User: The target is a Rap1a immunity protein domain-containing protein from Sphingomonadales, possibly just one domain: MKLKVLIVLAALMGSSNLPASASDTPRFDGKALLQQCDSAEPLIAMSCWSFITGVLEGSLATSAAREEKPIICLPEVYSQRMIRDSVLAWIRLNEQYQPLSSGPLVTQAMRRQFPCNSD

The starting binder is a nanobody: QVQLVESGGGLVQAGGSLRLSCAASGRTSSINLVGWFRQAPGKERDIVAAIVIGVGVTYYADSVKGRFTISRDNAKNTVYLQMNSLKPEDTAVYYCNANLNSPGRPSEDSSWGQGTQVTVSS

The predicted pose of the binder on its target:
């Protein structure tokens, strides 16, 4: 009885690189923002501060361009550190919303921490 | 200071539809973020959809995108979740949460409803 060696050609299936769909979870959510803000790397930590400032300035500029009342009202005396720390404190306390995209999430934190008294 | 009541849950066959309601009472003018969450047995509570009141920005979890629609009726202080093309995986207790705009104590930062059961049979 002669044993025949079967050469099995294993087709190496290459990795399928499917494009990300439009339905994917936002890549920069509140958890990712907190990781940036907590980083010991100075450039990463600066990205957190710049993002938060950008959301604030974008909101104020949009309201002004539309001639609408602002939705975020800073006190007469403030600092960038106070704004950042207030926003991050709110996001940490509201873990259930951390999967939201960071822009809307930071906006909501600012509306909560710096409300406009007239409504 | 805000009370939330969910309704509209029930038993439905796969492919069916349900509309959940989250009716708010109390200091409703302070509400600026409403979210729908769900918790299946033995699992953590996960966000499903959210809406920012006023500006109307919405969020959907990937698992429901294209099937569920969050909306609001400002006159009735009610947020809806229209659930179409339901799957057995959507079976859970659904909760709404409201986040408040006004400064307050930490215990007043958000409010949860009691939940409504949704069961999708195959």
């Amino acid at each position: 009885m002669k044993l025949k060696v079967l050469i099995v050609l294993a087709a190496l299936m290459g990795s399928s690189n499917l494009p990300a769909s439009a339905s994917d979870t936002p890549r920069f959510d509140g958890k990712a923002l907190l990781q940036q803000c907590d980083s010991a790397e100075p450039l990463i930590a600066m990205s957190c501060w710049s993002f938060i400032t950008g959301v604030l300035e974008g909101s104020l500029a949009t309201s002004a361009a539309r001639e609408e009342k602002p939705i975020i009202c800073l006190p007469e005396v403030y600092s960038q550190r106070m704004i950042r720390d207030s926003v991050l404190a709110w996001i940490r306390l509201n873990e259930q919303y951390q999967p939201l995209s960071s822009g809307p999430l930071v906006t909501q934190a600012m509306r909560r921490q710096f409300p406009c008294n007239s409504d | 200071q805000v009370q939330l009541v969910e309704s509209g849950g029930g038993l439905v066959q796969a492919g069916g539809s349900l509309r959940l309601s989250c009716a708010a009472s109390g200091r409703t003018s302070s509400i600026n973020l409403v979210g729908w969450f769900r918790q299946a047995p033995g699992k953590e509570r996960d966000i499903v959809a959210a809406i920012v009141i006023g500006v109307g920005v919405t969020y959907y979890a990937d698992s429901v995108k294209g099937r569920f629609t969050i909306s609001r009726d400002n006159a009735k202080n009610t947020v809806y979740l229209q659930m179409n093309s339901l799957k057995p995986e959507d079976t859970a207790v659904y909760y709404c949460n409201a986040n408040l705009n006004s400064p307050g104590r930490p215990s007043e930062d958000s409010s949860w409803g009691q939940g409504t059961q949704v069961t999708v049979s195959s």

Where is the site?

Expert: It spans target helix residues S23, W90, L93, Q96, Y97, P104, Q108, R111 and R112, and loop residues R27, N94, P99 and L100. Numbering is sequential along each chain, not an antibody scheme. Every structure here, and every rise, fall or tie in binding, is computed rather than measured.

User: The starting nanobody has no reliable pose, so its CDR3 residue N101 has no contacts to go on. Should I prioritize N101->L?

Expert: Yes, predicted binding rises. A pose emerges with leucine against target R111 and R112, probably because it suits the nonpolar stems of those arginines. This becomes the best design so far, the basis and comparison for each round until it is beaten.

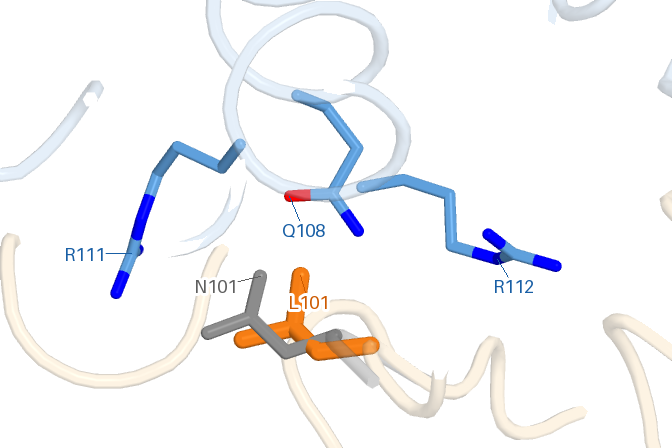
N101->L beside Q108, R111 and R112, with the old side chain gray, the new one orange and target residues blue. These views use one predicted model apiece and draw its polar contacts as dashes; the description keeps to bonds found in a majority of the models.

User: With L101->S in place of that leucine on the arginines, does binding go down?

Expert: Yes, predicted binding drops sharply, and no dependable pose remains. Serine, polar like the original asparagine, likely offers too little hydrophobic surface. Leucine stays.

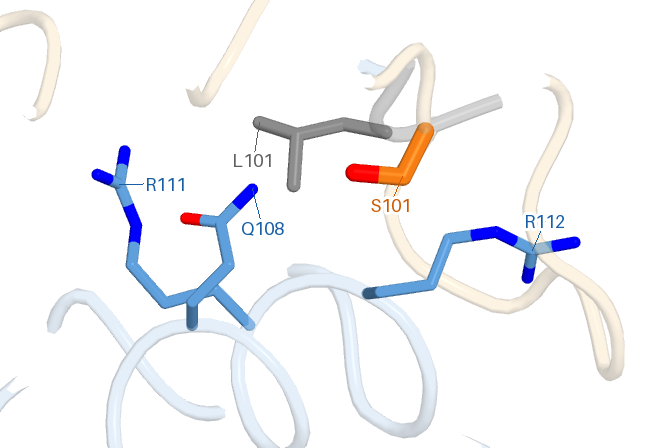
L101->S laid onto the earlier pose, near target Q108, R111 and R112.

User: Binder L33 in CDR1 lies against target Y97, L100 and Q108, and P106 in CDR3 against L93. Is complex formation favoured by L33->I/P106->A?

Expert: Strongly favoured in the prediction, and both changes carry forward. I33 keeps the same partners, while A106 makes no lasting contact. Target Q108 gains a hydrogen bond from the binder's N32 backbone and packing from V52, although R112 loses its contacts with binder G104 and D109. A closer fit around Q108 may explain the gain, but neither change can be credited alone.

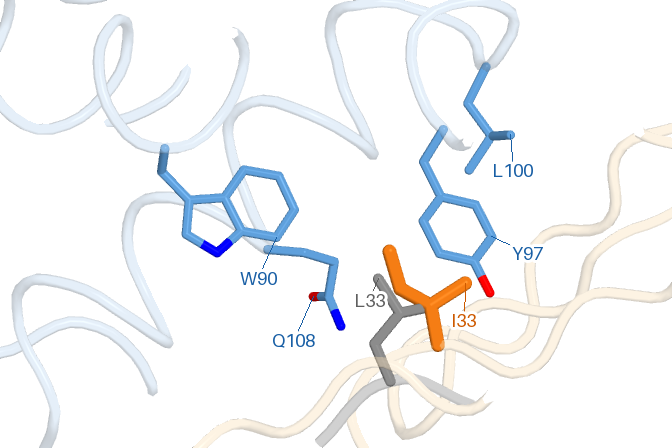
L33->I with target W90, Y97, L100 and Q108.

User: Would V52->P, at that CDR2 valine resting on Q108, be a gain or a loss?

Expert: A large predicted loss, leaving the pose uncertain. Proline may distort the backbone or fit Q108 less well, so valine is kept.

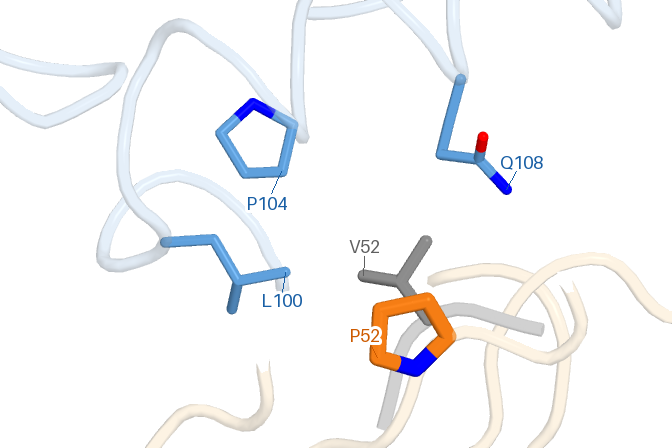
V52->P placed on the earlier pose, with target L100, P104 and Q108.

User: Binder Y59 in CDR2 sits on target P99 and L100. Is Y59->L a favourable change?

Expert: No, it is predicted to be very unfavourable, with no trustworthy pose. Leucine is hydrophobic but probably cannot replace a flat ring on this loop. Tyrosine stays.

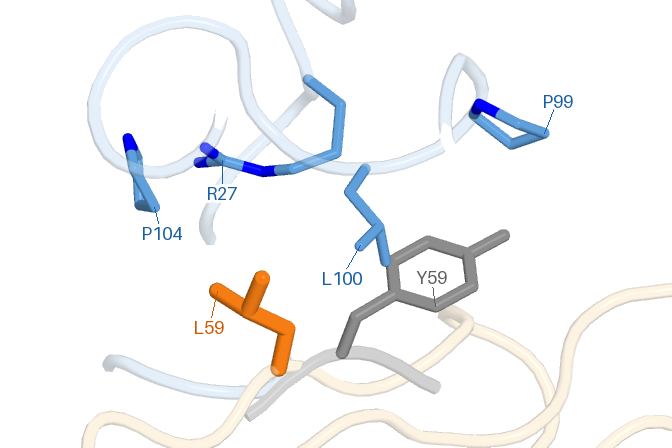
Y59->L beside target R27, P99, L100 and P104.

User: Binder V55 in CDR2 has no consistent contact, while in CDR3 A98 grazes target Y97 and L100 grazes R112. Should I prioritize V55->F/A98->L/L100->F?

Expert: No, predicted binding falls steeply and the pose becomes unreliable. All three side chains grow, which could crowd the interface or the nanobody's own loops, but the cause cannot be isolated. None is kept.

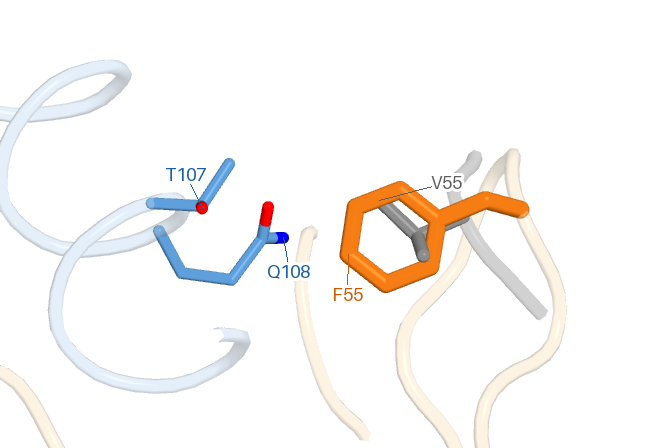
V55->F overlaid on the earlier pose, near target T107 and Q108.

User: Does binding go down after V55->L/Y59->V, which replaces that same valine and the tyrosine on P99 and L100?

Expert: Yes, far down in the prediction, without a credible pose, so the pair is dropped. Losing the ring at 59 again is a plausible cause, though L55 may contribute.

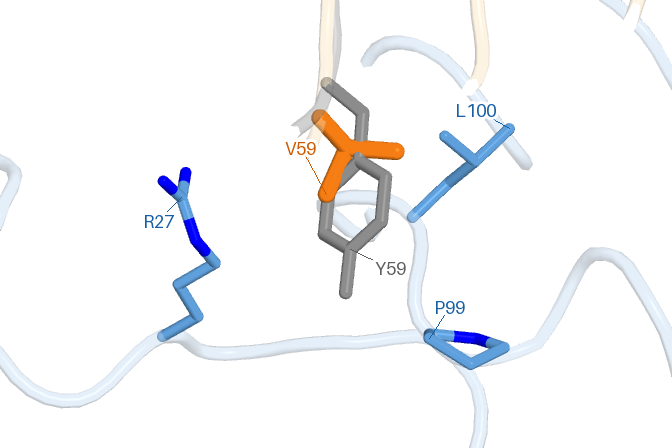
Y59->V with target R27, P99 and L100.

User: The backbone of binder G35 in CDR1 hydrogen-bonds to target Y97. L101 lies on R111 and R112, with a backbone bond to the latter. Is the complex favoured by G35->S/L101->G?

Expert: Heavily disfavoured in the model, which finds no convincing pose. Glycine removes the leucine's packing, echoing the serine result at 101, while the effect of S35 cannot be separated. Both are discarded.

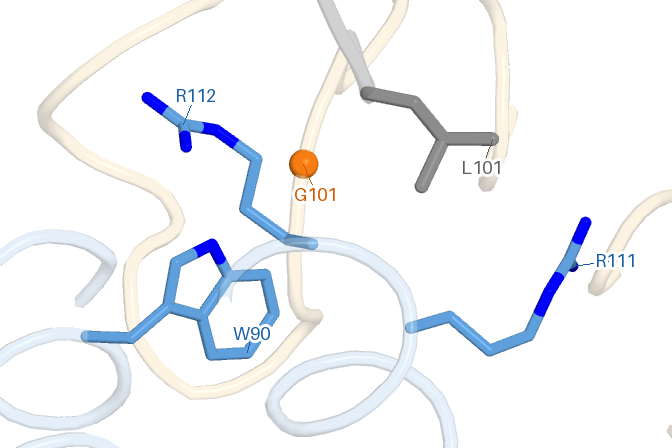
L101->G set on the earlier pose, beside target W90, R111 and R112.

User: Would Y59->F, at the tyrosine covering P99 and L100, be a gain or a loss?

Expert: Neither, as predicted binding is about level. Phenylalanine covers the same two residues, suggesting that the ring matters and the hydroxyl is dispensable. The best design so far keeps tyrosine.

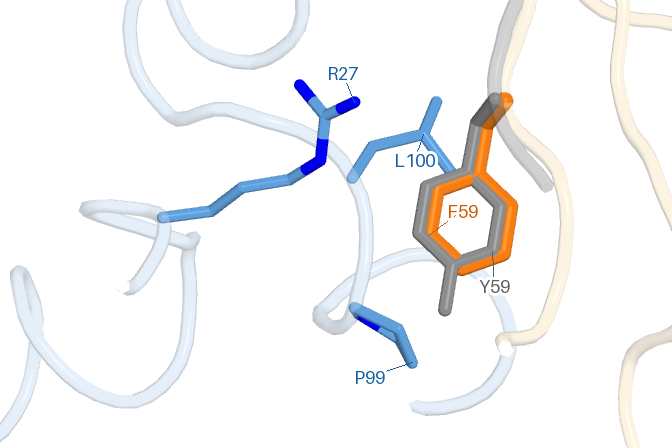
Y59->F next to target R27, P99 and L100.

User: Binder P103 in CDR3 leans on target R112. Is P103->G favourable?

Expert: Yes, it is predicted to help, and it carries forward. Glycine has no stable contact itself, but binder D109 now packs on R112, and N32 gains a hydrogen bond to the Q108 backbone. A more flexible loop may let these residues settle into place.

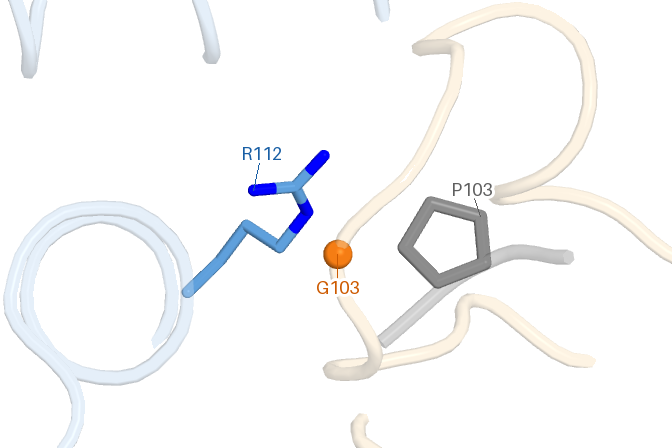
P103->G near target R112, with the old binder laid onto the new pose.

User: Binder N32 in CDR1 packs on Q108 and hydrogen-bonds to it through both backbone and side chain. G103 lies free of the target, and D109 forms a salt bridge with R112. Should I prioritize N32->I/G103->L/D109->Y?

Expert: No, expected binding falls a long way. I32 keeps its backbone bond and packs on Q108 and R111, L103 reaches target P115, and Y109 rests on R112. However, the salt bridge and the asparagine's side-chain bonds vanish, and the added packing apparently cannot compensate. The set is rejected, with no single change to blame.

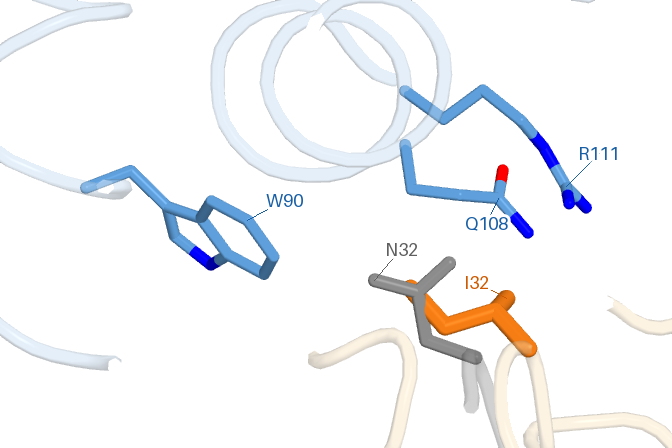
N32->I with target W90, Q108 and R111.

User: The backbone of binder I53 in CDR2 bonds to Q108 and R111. In CDR3, N99 hydrogen-bonds to target N94, and S102 skims R112. Does binding go down with I53->L/N99->L/S102->E?

Expert: Yes, it is predicted to fall, so these are left out. L99 trades its hydrogen bond for packing on W90, N94 and Y97, while E102 still only skims R112. L53 loses steady contact, and N32 loses part of its bonding to Q108. The missing hydrogen bonds probably outweigh the new packing.

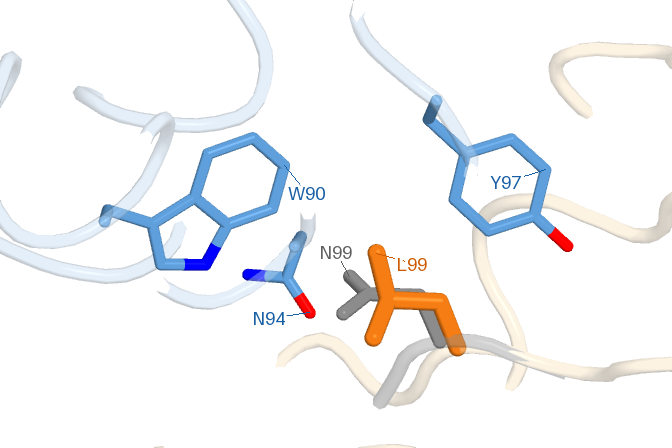
N99->L among target W90, N94 and Y97.

User: Returning to the binder valine against Q108, is the complex favoured or disfavoured by V52->N?

Expert: Strongly disfavoured in the prediction, with no secure pose. Asparagine could in principle bond to glutamine, yet this and the proline result suggest a need for valine's branched, nonpolar shape. V52 stays.

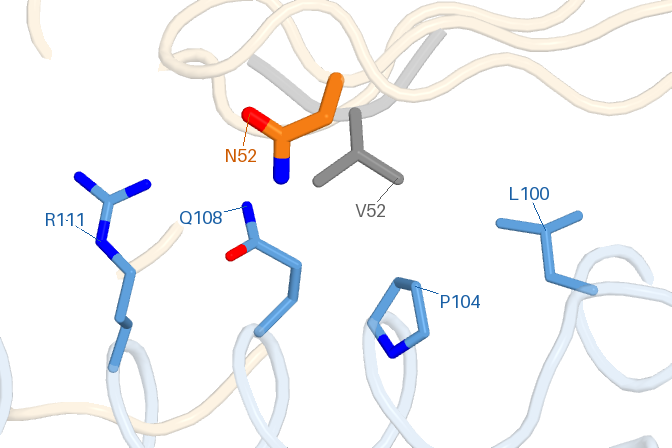
V52->N mapped onto the earlier pose, with target L100, P104, Q108 and R111.

User: Binder V34 in CDR1 only brushes target Y97, and A106 now brushes L93. Would V34->M/A106->I be a gain or a loss?

Expert: Neither, by the prediction, and the pair is not adopted. M34 still just brushes Y97, while I106 packs on target A89, W90 and L93. The contacts do not explain why that extra packing brings no net benefit.

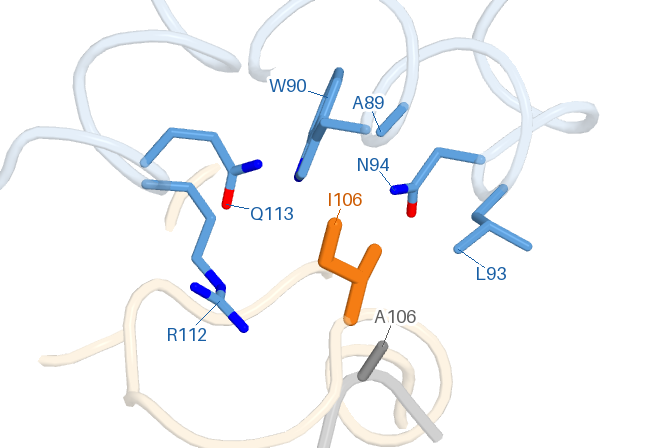
A106->I beside target A89, W90, L93, N94, R112 and Q113.

User: Binder I53 has its backbone bonds to Q108 and R111. In CDR3, N97 packs on and hydrogen-bonds to target Y97, and S110 lightly touches Q96. Is I53->V/N97->H/S110->N favourable?

Expert: Yes, predicted binding improves, and all three carry forward. V53 keeps only the bond to Q108, H97 preserves the asparagine's interactions, and N110 lightly touches N94 and Q96. Histidine's ring may suit the tyrosine, but the contacts reveal no clear cause, and the credit cannot be divided.

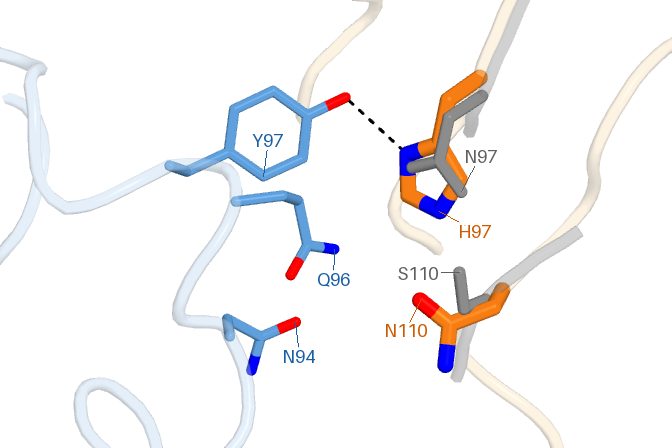
N97->H/S110->N with target N94, Q96 and Y97.

User: Binder N32 still holds Q108 through packing and its network of hydrogen bonds. Should I prioritize N32->H?

Expert: No, predicted binding falls sharply. Histidine keeps the packing and a side-chain bond to Q108, but the bonds involving either backbone disappear, as does the one from V53. Binder N110 gains a bond to Q96, apparently too little to compensate. The bulkier ring probably disturbs a network that asparagine fits.

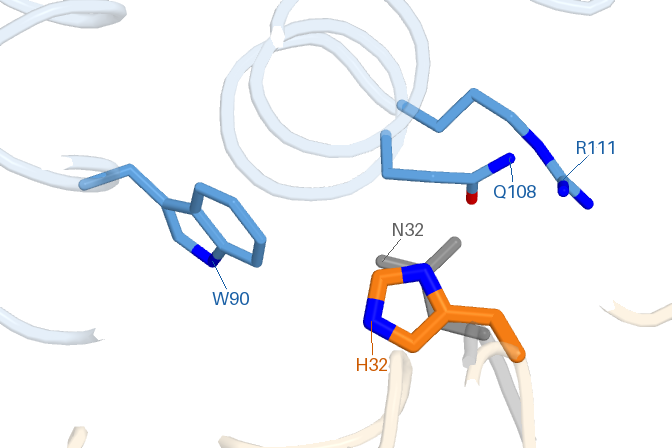
N32->H near target W90, Q108 and R111.

User: Which design is best overall?

Expert: The one carrying L33->I/I53->V/N97->H/N101->L/P103->G/P106->A/S110->N. It has a confidently modelled interface and far better predicted binding than the start.

Its sequence is: QVQLVESGGGLVQAGGSLRLSCAASGRTSSINIVGWFRQAPGKERDIVAAIVVGVGVTYYADSVKGRFTISRDNAKNTVYLQMNSLKPEDTAVYYCHANLLSGGRASEDNSWGQGTQVTVSS

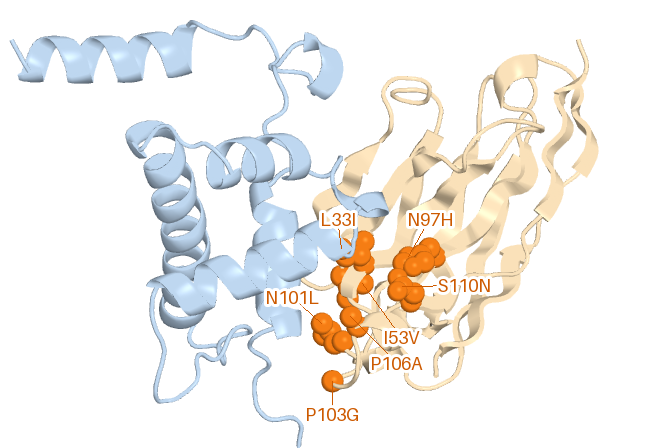
The whole final complex, with the target pale blue, the binder pale orange and side chains that differ from the start as orange spheres.

User: What does this target want from a binder?

Expert: The predictions favour a hold on three main areas. At target Q108, they favour a compact hydrogen-bonding asparagine at binder 32, branched nonpolar side chains at 33 and 52, and a backbone bond from 53. At R111 and R112, they favour leucine at 101 and flexible glycine at 103, supported by the G104 backbone bond and the D109 salt bridge. At P99 and L100, they favour an aromatic ring at 59.

Alongside these, target Y97 is held by the G35 backbone, I33, A50, H97 and framework F37 and I47, while binder N99 bonds to N94.

The predictions argue against small or polar residues at 101, proline or asparagine at 52, aliphatic residues at 59 and histidine at 32. Combined changes that trade hydrogen bonds or the salt bridge for hydrophobic bulk also fare poorly, so the models favour packing that leaves those polar contacts intact.